Side-chain substitutions in a minibinder against lactase

The target is lactase from Euteleostomi, possibly a single domain of it: MPLYGNFCEGFAWSVATASYQIEGGWRADGKGLSIWDKFAHTPLKVGNDDNGDVACDSYHKINEDVDMLRRLKVNHYRFSISWPRILPDGTTRKINEAGLNYYHHLIDALLAVNIKPQVNKITSSYTAWTLMDNLEWATGFAEKFGLFYINRSDPSLPRIPKQSATHYATIVNCNGFPECAHGGGFSGFGGVCSRCRGGPLCPLGIHSRRHNHSCLPDL

The starting minibinder has 68 residues: GDLGDYRMMFSMSFKNEADARAFGKIERRFFKAFAGDWSDSDDENDPLVRVIYEKQDDGTVLLTTLVR

Every structure and outcome below reflects how a computational model sees the interface, and none comes from an experiment.

The first mutant combines F30I and F34I, and it is predicted to bind far more weakly than the starting sequence. Both positions lie in the binder's first helix, where Phe30 rests against the target's Ile171, Phe177 and Pro178, and Phe34 against its His167. With isoleucines in place of those rings, the binder cannot be placed on the target with any certainty. This pair alone does not show which substitution is responsible.

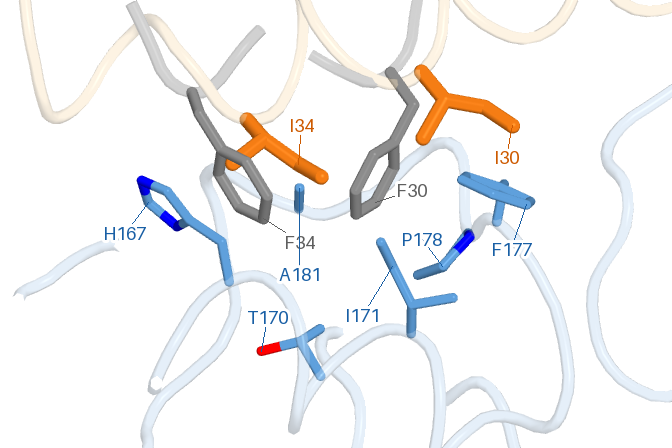
F30I and F34I laid onto the parent's pose, with old side chains in gray, new ones in orange, and target residues including His167, Ile171, Phe177 and Pro178 in blue. In every panel, a dashed line is a polar contact in that particular model; some don't hold up in repeat predictions, and the text doesn't count them.

F30I on its own also underperforms badly in silico. Again no reliable pose emerges, so replacing Phe30 is enough to do the damage. Isoleucine is hydrophobic too, but it is shorter and branches close to the backbone, and it probably cannot cover the target's Ile171, Phe177 and Pro178 as a flat ring does.

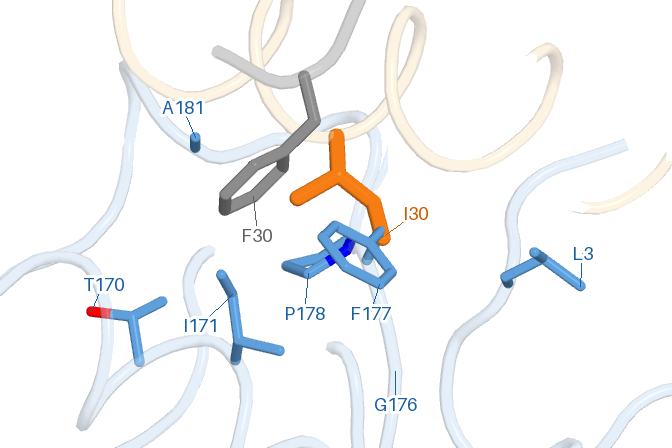
F30I superimposed on the parent's pose, near target residues Ile171, Phe177 and Pro178.

With M8W and I26L, the modelled interface deteriorates sharply. In the parent sequence, Met8 on the first strand contacts the target's Ser164 and His167, while Ile26 on the helix touches the target's Leu3. The mutant has no dependable placement. A rigid indole may be too bulky for a spot that suits flexible methionine, though I26L could also contribute.

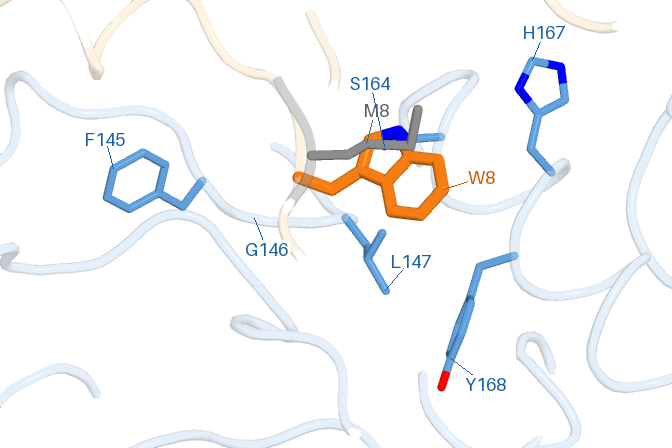
M8W with target residues including Phe145, Ser164, His167 and Tyr168.

F30Y is predicted to bind more tightly and becomes the parent sequence. Tyr30 meets the same target residues as the phenylalanine did, Ile171, Phe177 and Pro178, while the pose shifts and the binder's Glu27 loses touch with target Phe177. These contacts do not explain the gain. Tyrosine does keep the flat ring that isoleucine lacks, which supports the idea that this patch prefers an aromatic partner and has room for a hydroxyl.

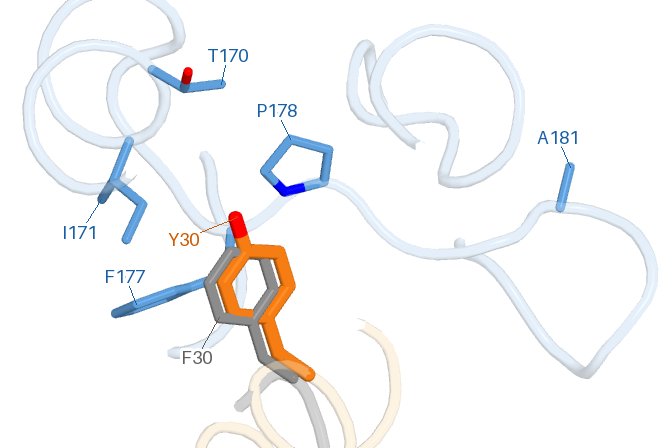
F30Y beside target residues Thr170, Ile171, Phe177, Pro178 and Ala181.

S11T leaves predicted affinity about where it was, and Ser11 stays. This residue on the binder's first strand forms a backbone-to-backbone hydrogen bond with target Thr127, and threonine preserves it. Since the bond does not involve the side chain, tolerance of a similar residue makes sense. The pose moves and binder Phe34 picks up target Phe186, with no evident benefit.

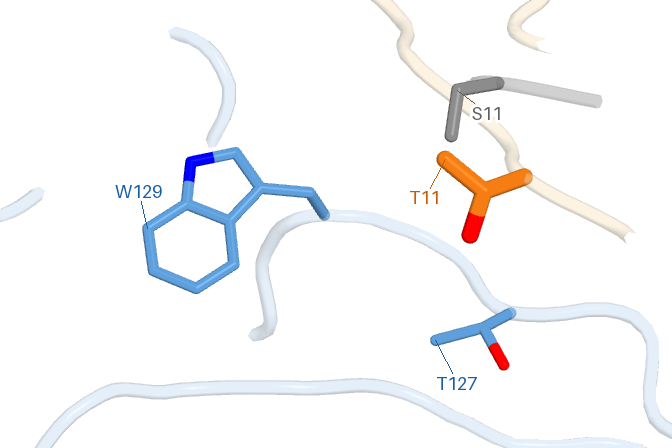
S11T with target residues Thr127 and Trp129.

Pairing M12S with Y30V gives what is expected to be a much weaker binder. Met12, on the first strand, had been lying against the target's Phe11 and Tyr126, and Tyr30 against its Ile171, Phe177 and Pro178. Both replacements remove nonpolar surface, and no convincing complex forms in the prediction. Valine could plausibly share isoleucine's shortcomings at position 30, but its effect cannot be separated from that of M12S.

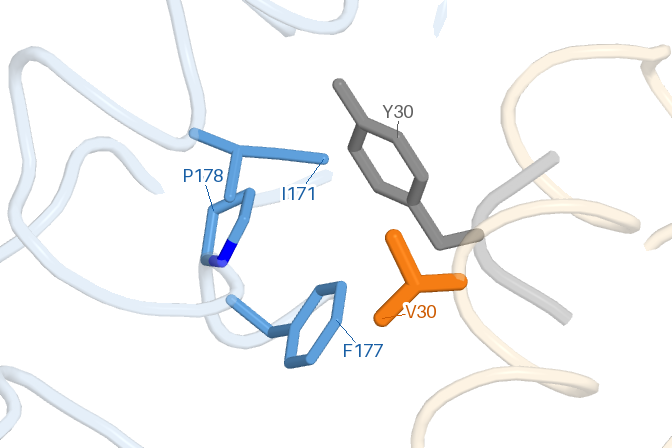
Y30V with target residues Ile171, Phe177 and Pro178.

For the helix substitutions F23S and I26V, predicted affinity is lower. The binder's Phe23 reaches a hydrophobic cluster of target residues, Leu3, Phe7, Tyr126 and Phe177, whereas Ser23 makes no lasting contact. Ile26 touches target Leu3 and Tyr4 in this parent, and Val26 keeps only Leu3 as the pose shifts. Lost hydrophobic packing is the likely cost, and neither substitution is kept.

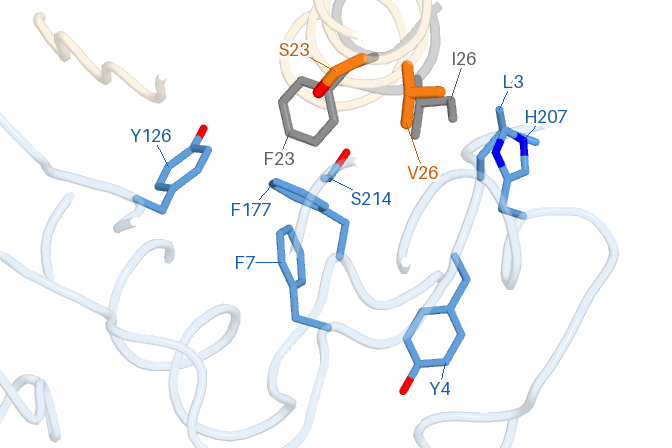
F23S and I26V among target residues including Leu3, Tyr4, Phe7, Tyr126 and Phe177.

The mutant carrying M12Q and F23G underperforms by a wide margin in silico. In the parent, Met12 from the strand and Phe23 from the helix both contact target Tyr126 and nearby aromatic residues. The mutant's position on the target is left uncertain. Glutamine brings a polar amide to that nonpolar area, while glycine removes a side chain and tends to destabilize helices, so either could be at fault.

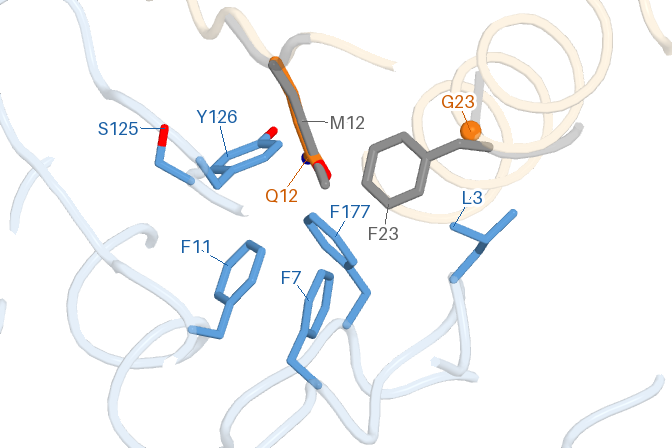
M12Q and F23G overlaid on the parent's pose, with target residues including Phe7, Phe11, Tyr126 and Phe177.

E27Y is predicted to bind much more weakly. Glu27, in the binder's helix, both lies against target Tyr126 and forms a hydrogen bond with it. With tyrosine there, no trustworthy pose remains. A carboxylate is a good acceptor for a phenolic hydroxyl, and a bulky ring probably cannot reproduce that geometry in the same space.

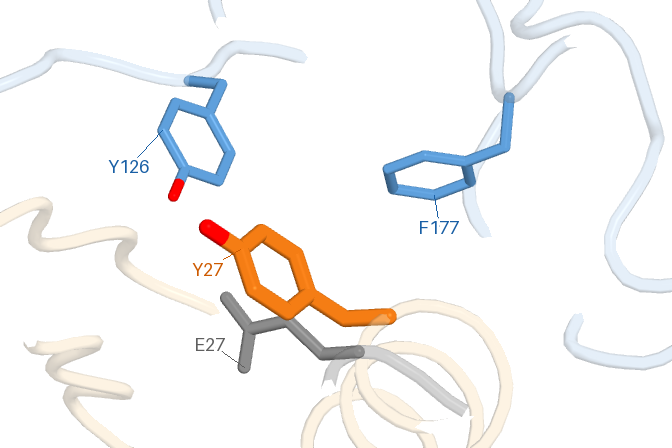
E27Y next to target residues Tyr126 and Phe177.

When S11T is combined with E27M, the modelled interface deteriorates severely. The placement is too uncertain to confirm either the backbone bond to target Thr127 or any contact with target Tyr126. Because S11T alone was neutral on this same parent, E27M is the likely cause. Methionine is flexible and close to glutamate in size, which suggests that position 27 needs the polar group as well as the fit.

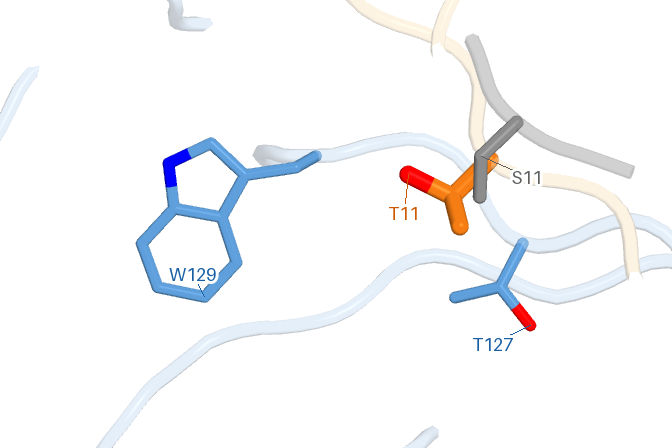
S11T alongside target residues Thr127 and Trp129.

F23L with V51S outperforms the parent sequence in silico, and both substitutions are carried forward. Leu23 retains target Tyr126 and Phe177 but gives up Leu3 and Phe7 in this model. The binder resettles, so that its Ile26 trades target Leu3 for Phe177, its Glu27 regains Phe177, and its Phe31 eases away from target Ile171. A smaller side chain that is still hydrophobic may let the helix sit closer around Phe177. Position 51, on the second strand, has no persistent target contact as valine or serine, although an indirect effect cannot be excluded.

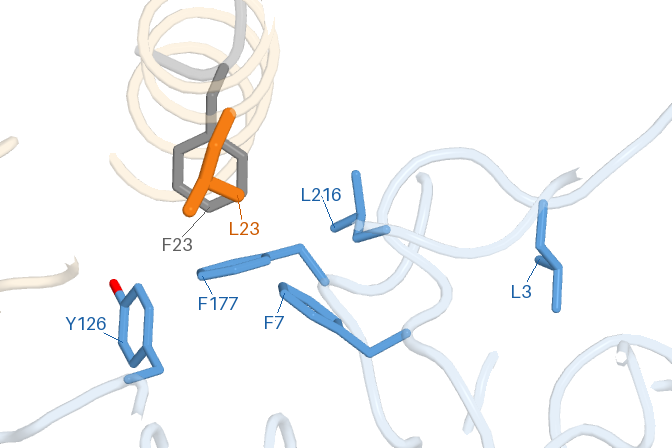
F23L with target residues Leu3, Phe7, Tyr126, Phe177 and Leu216.

Predicted affinity is far lower after E27F and F31K. In the parent, Glu27 hydrogen-bonds to target Tyr126 and contacts Phe177, while Phe31, a helical turn away, only grazes target Ile171 and Phe177. The mutant finds no well-defined pose. Phenylalanine cannot make the glutamate's hydrogen bond, in line with the earlier substitutions there, and a charged lysine beside a nonpolar patch may add to the penalty.

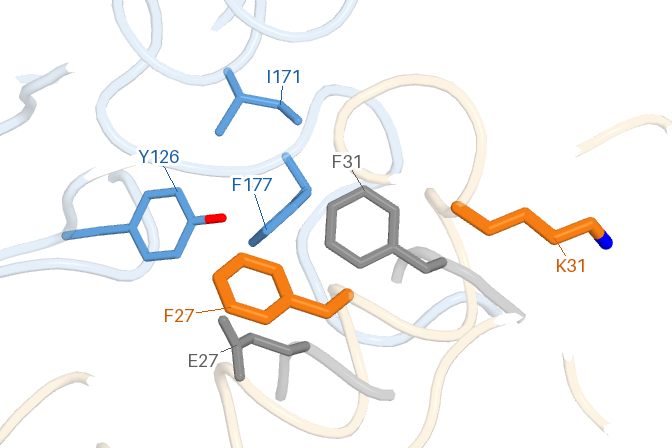
E27F and F31K with target residues Tyr126, Ile171 and Phe177.

F10D together with F14R is expected to make a far weaker binder. Both are on the first strand, where Phe10 nestles against the target's Tyr126, Ala128 and Tyr168 and Phe14 has no consistent contact in this parent. No credible arrangement is predicted for the mutant. Putting a charged aspartate into the ring's place seems the more probable cause, but the two substitutions are not tested separately.

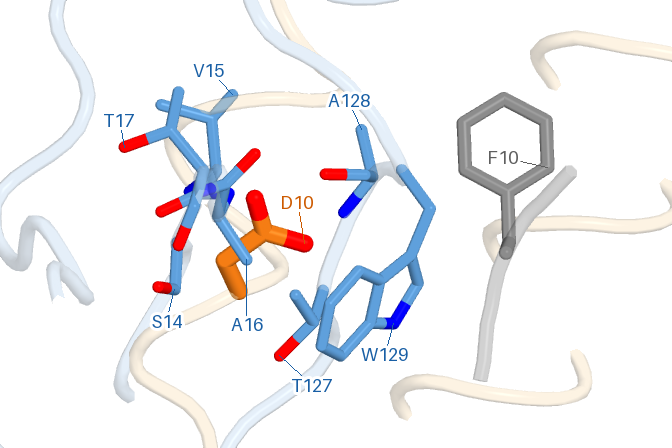
F10D laid onto the parent's pose, with target residues including Thr127, Ala128 and Trp129.

With G4S and F34L, the modelled interface improves, and this mutant becomes the parent sequence. Gly4, in a binder loop, had a backbone hydrogen bond to target Glu143, which Ser4 merely brushes. On the helix, Leu34 keeps target His167 and exchanges Phe189 for Cys193. As the pose adjusts, binder Tyr30 and Ala33 gain target Cys180 and binder Phe31 returns to Ile171, though Tyr30 loses a hydrogen bond it had made to target His167 in the parent. Better packing along the helix may outweigh the lost polar contacts, but neither substitution can be credited alone.

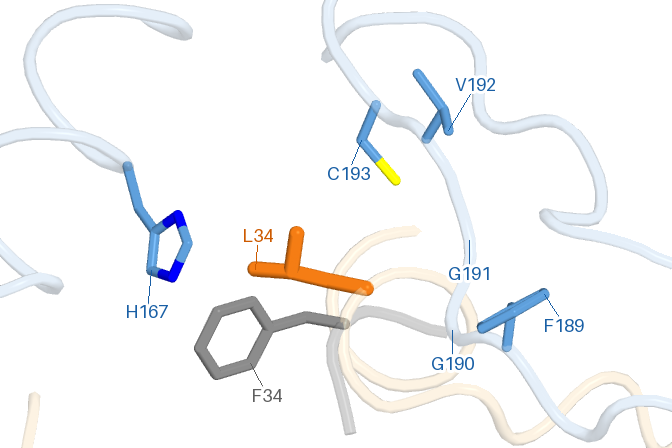
F34L with target residues including His167, Phe189 and Cys193.

L3F plus S4H performs about the same in silico and is not retained. Binder residue 3 leans on target Phe145 whether it is leucine or phenylalanine, and His4 skims target Glu143 just as serine did. The larger side chains appear to find nothing more to grip from this loop.

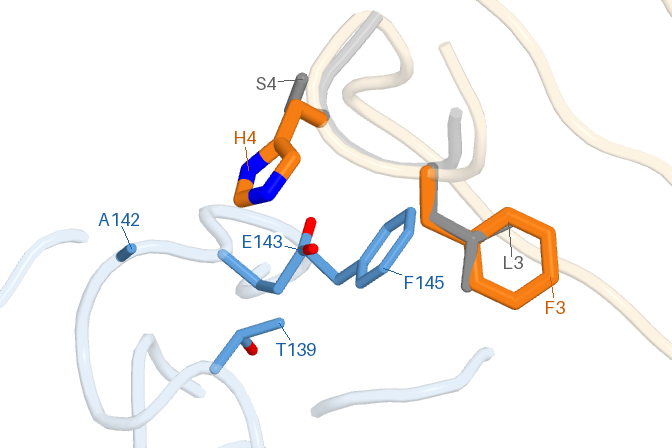
L3F and S4H near target residues Thr139, Ala142, Glu143 and Phe145.

K15R and D19N make no appreciable difference to predicted affinity, so the parent sequence stands. Neither lysine nor arginine at loop position 15 engages the target steadily. In the helix, Asn19 reaches target Leu204 where aspartate had no regular partner, and elsewhere binder Met12 loses target Ser125. Both substituted positions seem peripheral.

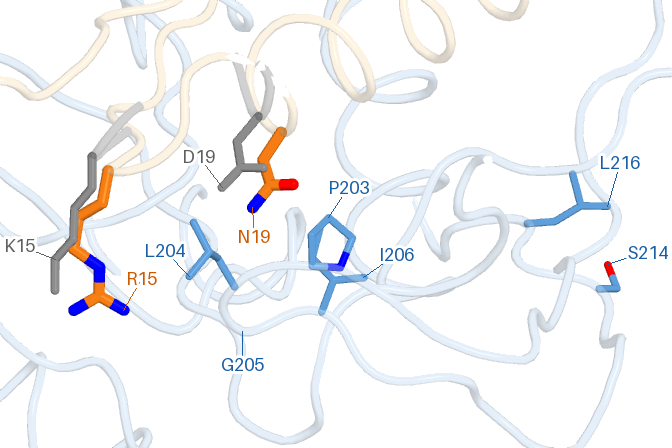
D19N and K15R with target residues including Pro203, Leu204, Ser214 and Leu216.

The combination of F10I and D19G is predicted to bind more weakly. Ile10 still contacts target Tyr126 and Ala128 but no longer reaches Tyr168, and a new contact between binder Met8 and target Leu147 does not compensate. Residue 19 has no stable target contact in either form. The shorter reach at position 10 is a reasonable explanation, although glycine could also loosen the helix.

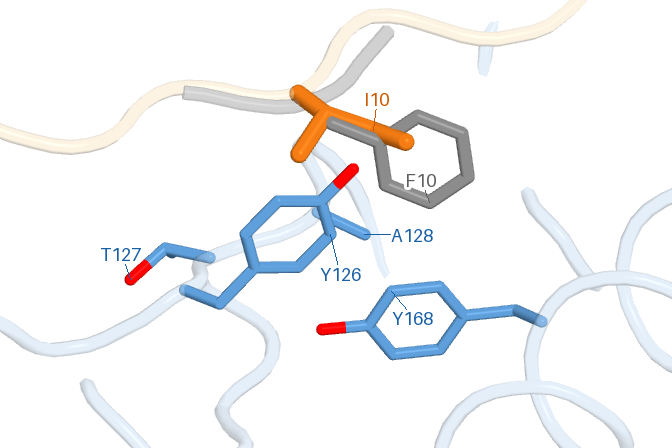
F10I with target residues Tyr126, Thr127, Ala128 and Tyr168.

The best design overall carries G4S, F23L, F30Y, F34L and V51S. Its interface is predicted with confidence, and it is expected to be a much stronger binder than the starting sequence: GDLSDYRMMFSMSFKNEADARALGKIERRYFKALAGDWSDSDDENDPLVRSIYEKQDDGTVLLTTLVR

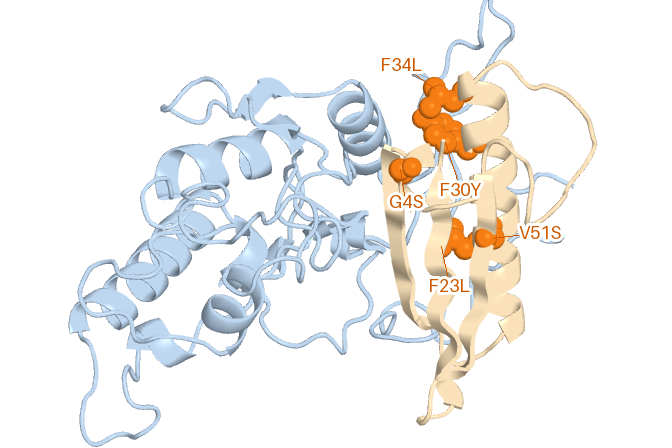
The whole final complex, with the target in pale blue, the binder in pale orange, and side chains that differ from the start as orange spheres.

Taken together, the predictions favor a binder that pairs a strand with the target and lays a largely hydrophobic helix beside it. On the strand, the backbones of Met9 and Ser11 hydrogen-bond to target Trp129 and Thr127, and position 11 accepts serine or threonine. The preferred side chains there are a flexible methionine at 8, a phenylalanine at 10 that reaches target Tyr168, and a methionine at 12 against target Phe11 and Tyr126, though the evidence for these comes from double mutants.

On the helix, the clearest predicted needs are an aromatic ring at 30, preferably tyrosine, facing target Ile171, Phe177 and Pro178, and a glutamate at 27 to hydrogen-bond with target Tyr126. Phe31 and leucines at 23 and 34 complete the nonpolar face, with the caveat that each leucine arrived alongside another substitution. The changes tried at 3 and 15 matter little. The predictions argue against isoleucine or valine at 30, aromatic or nonpolar replacements at 27, very small residues at 23, extra bulk at 8, and polar or charged side chains at 10, 12 and 31.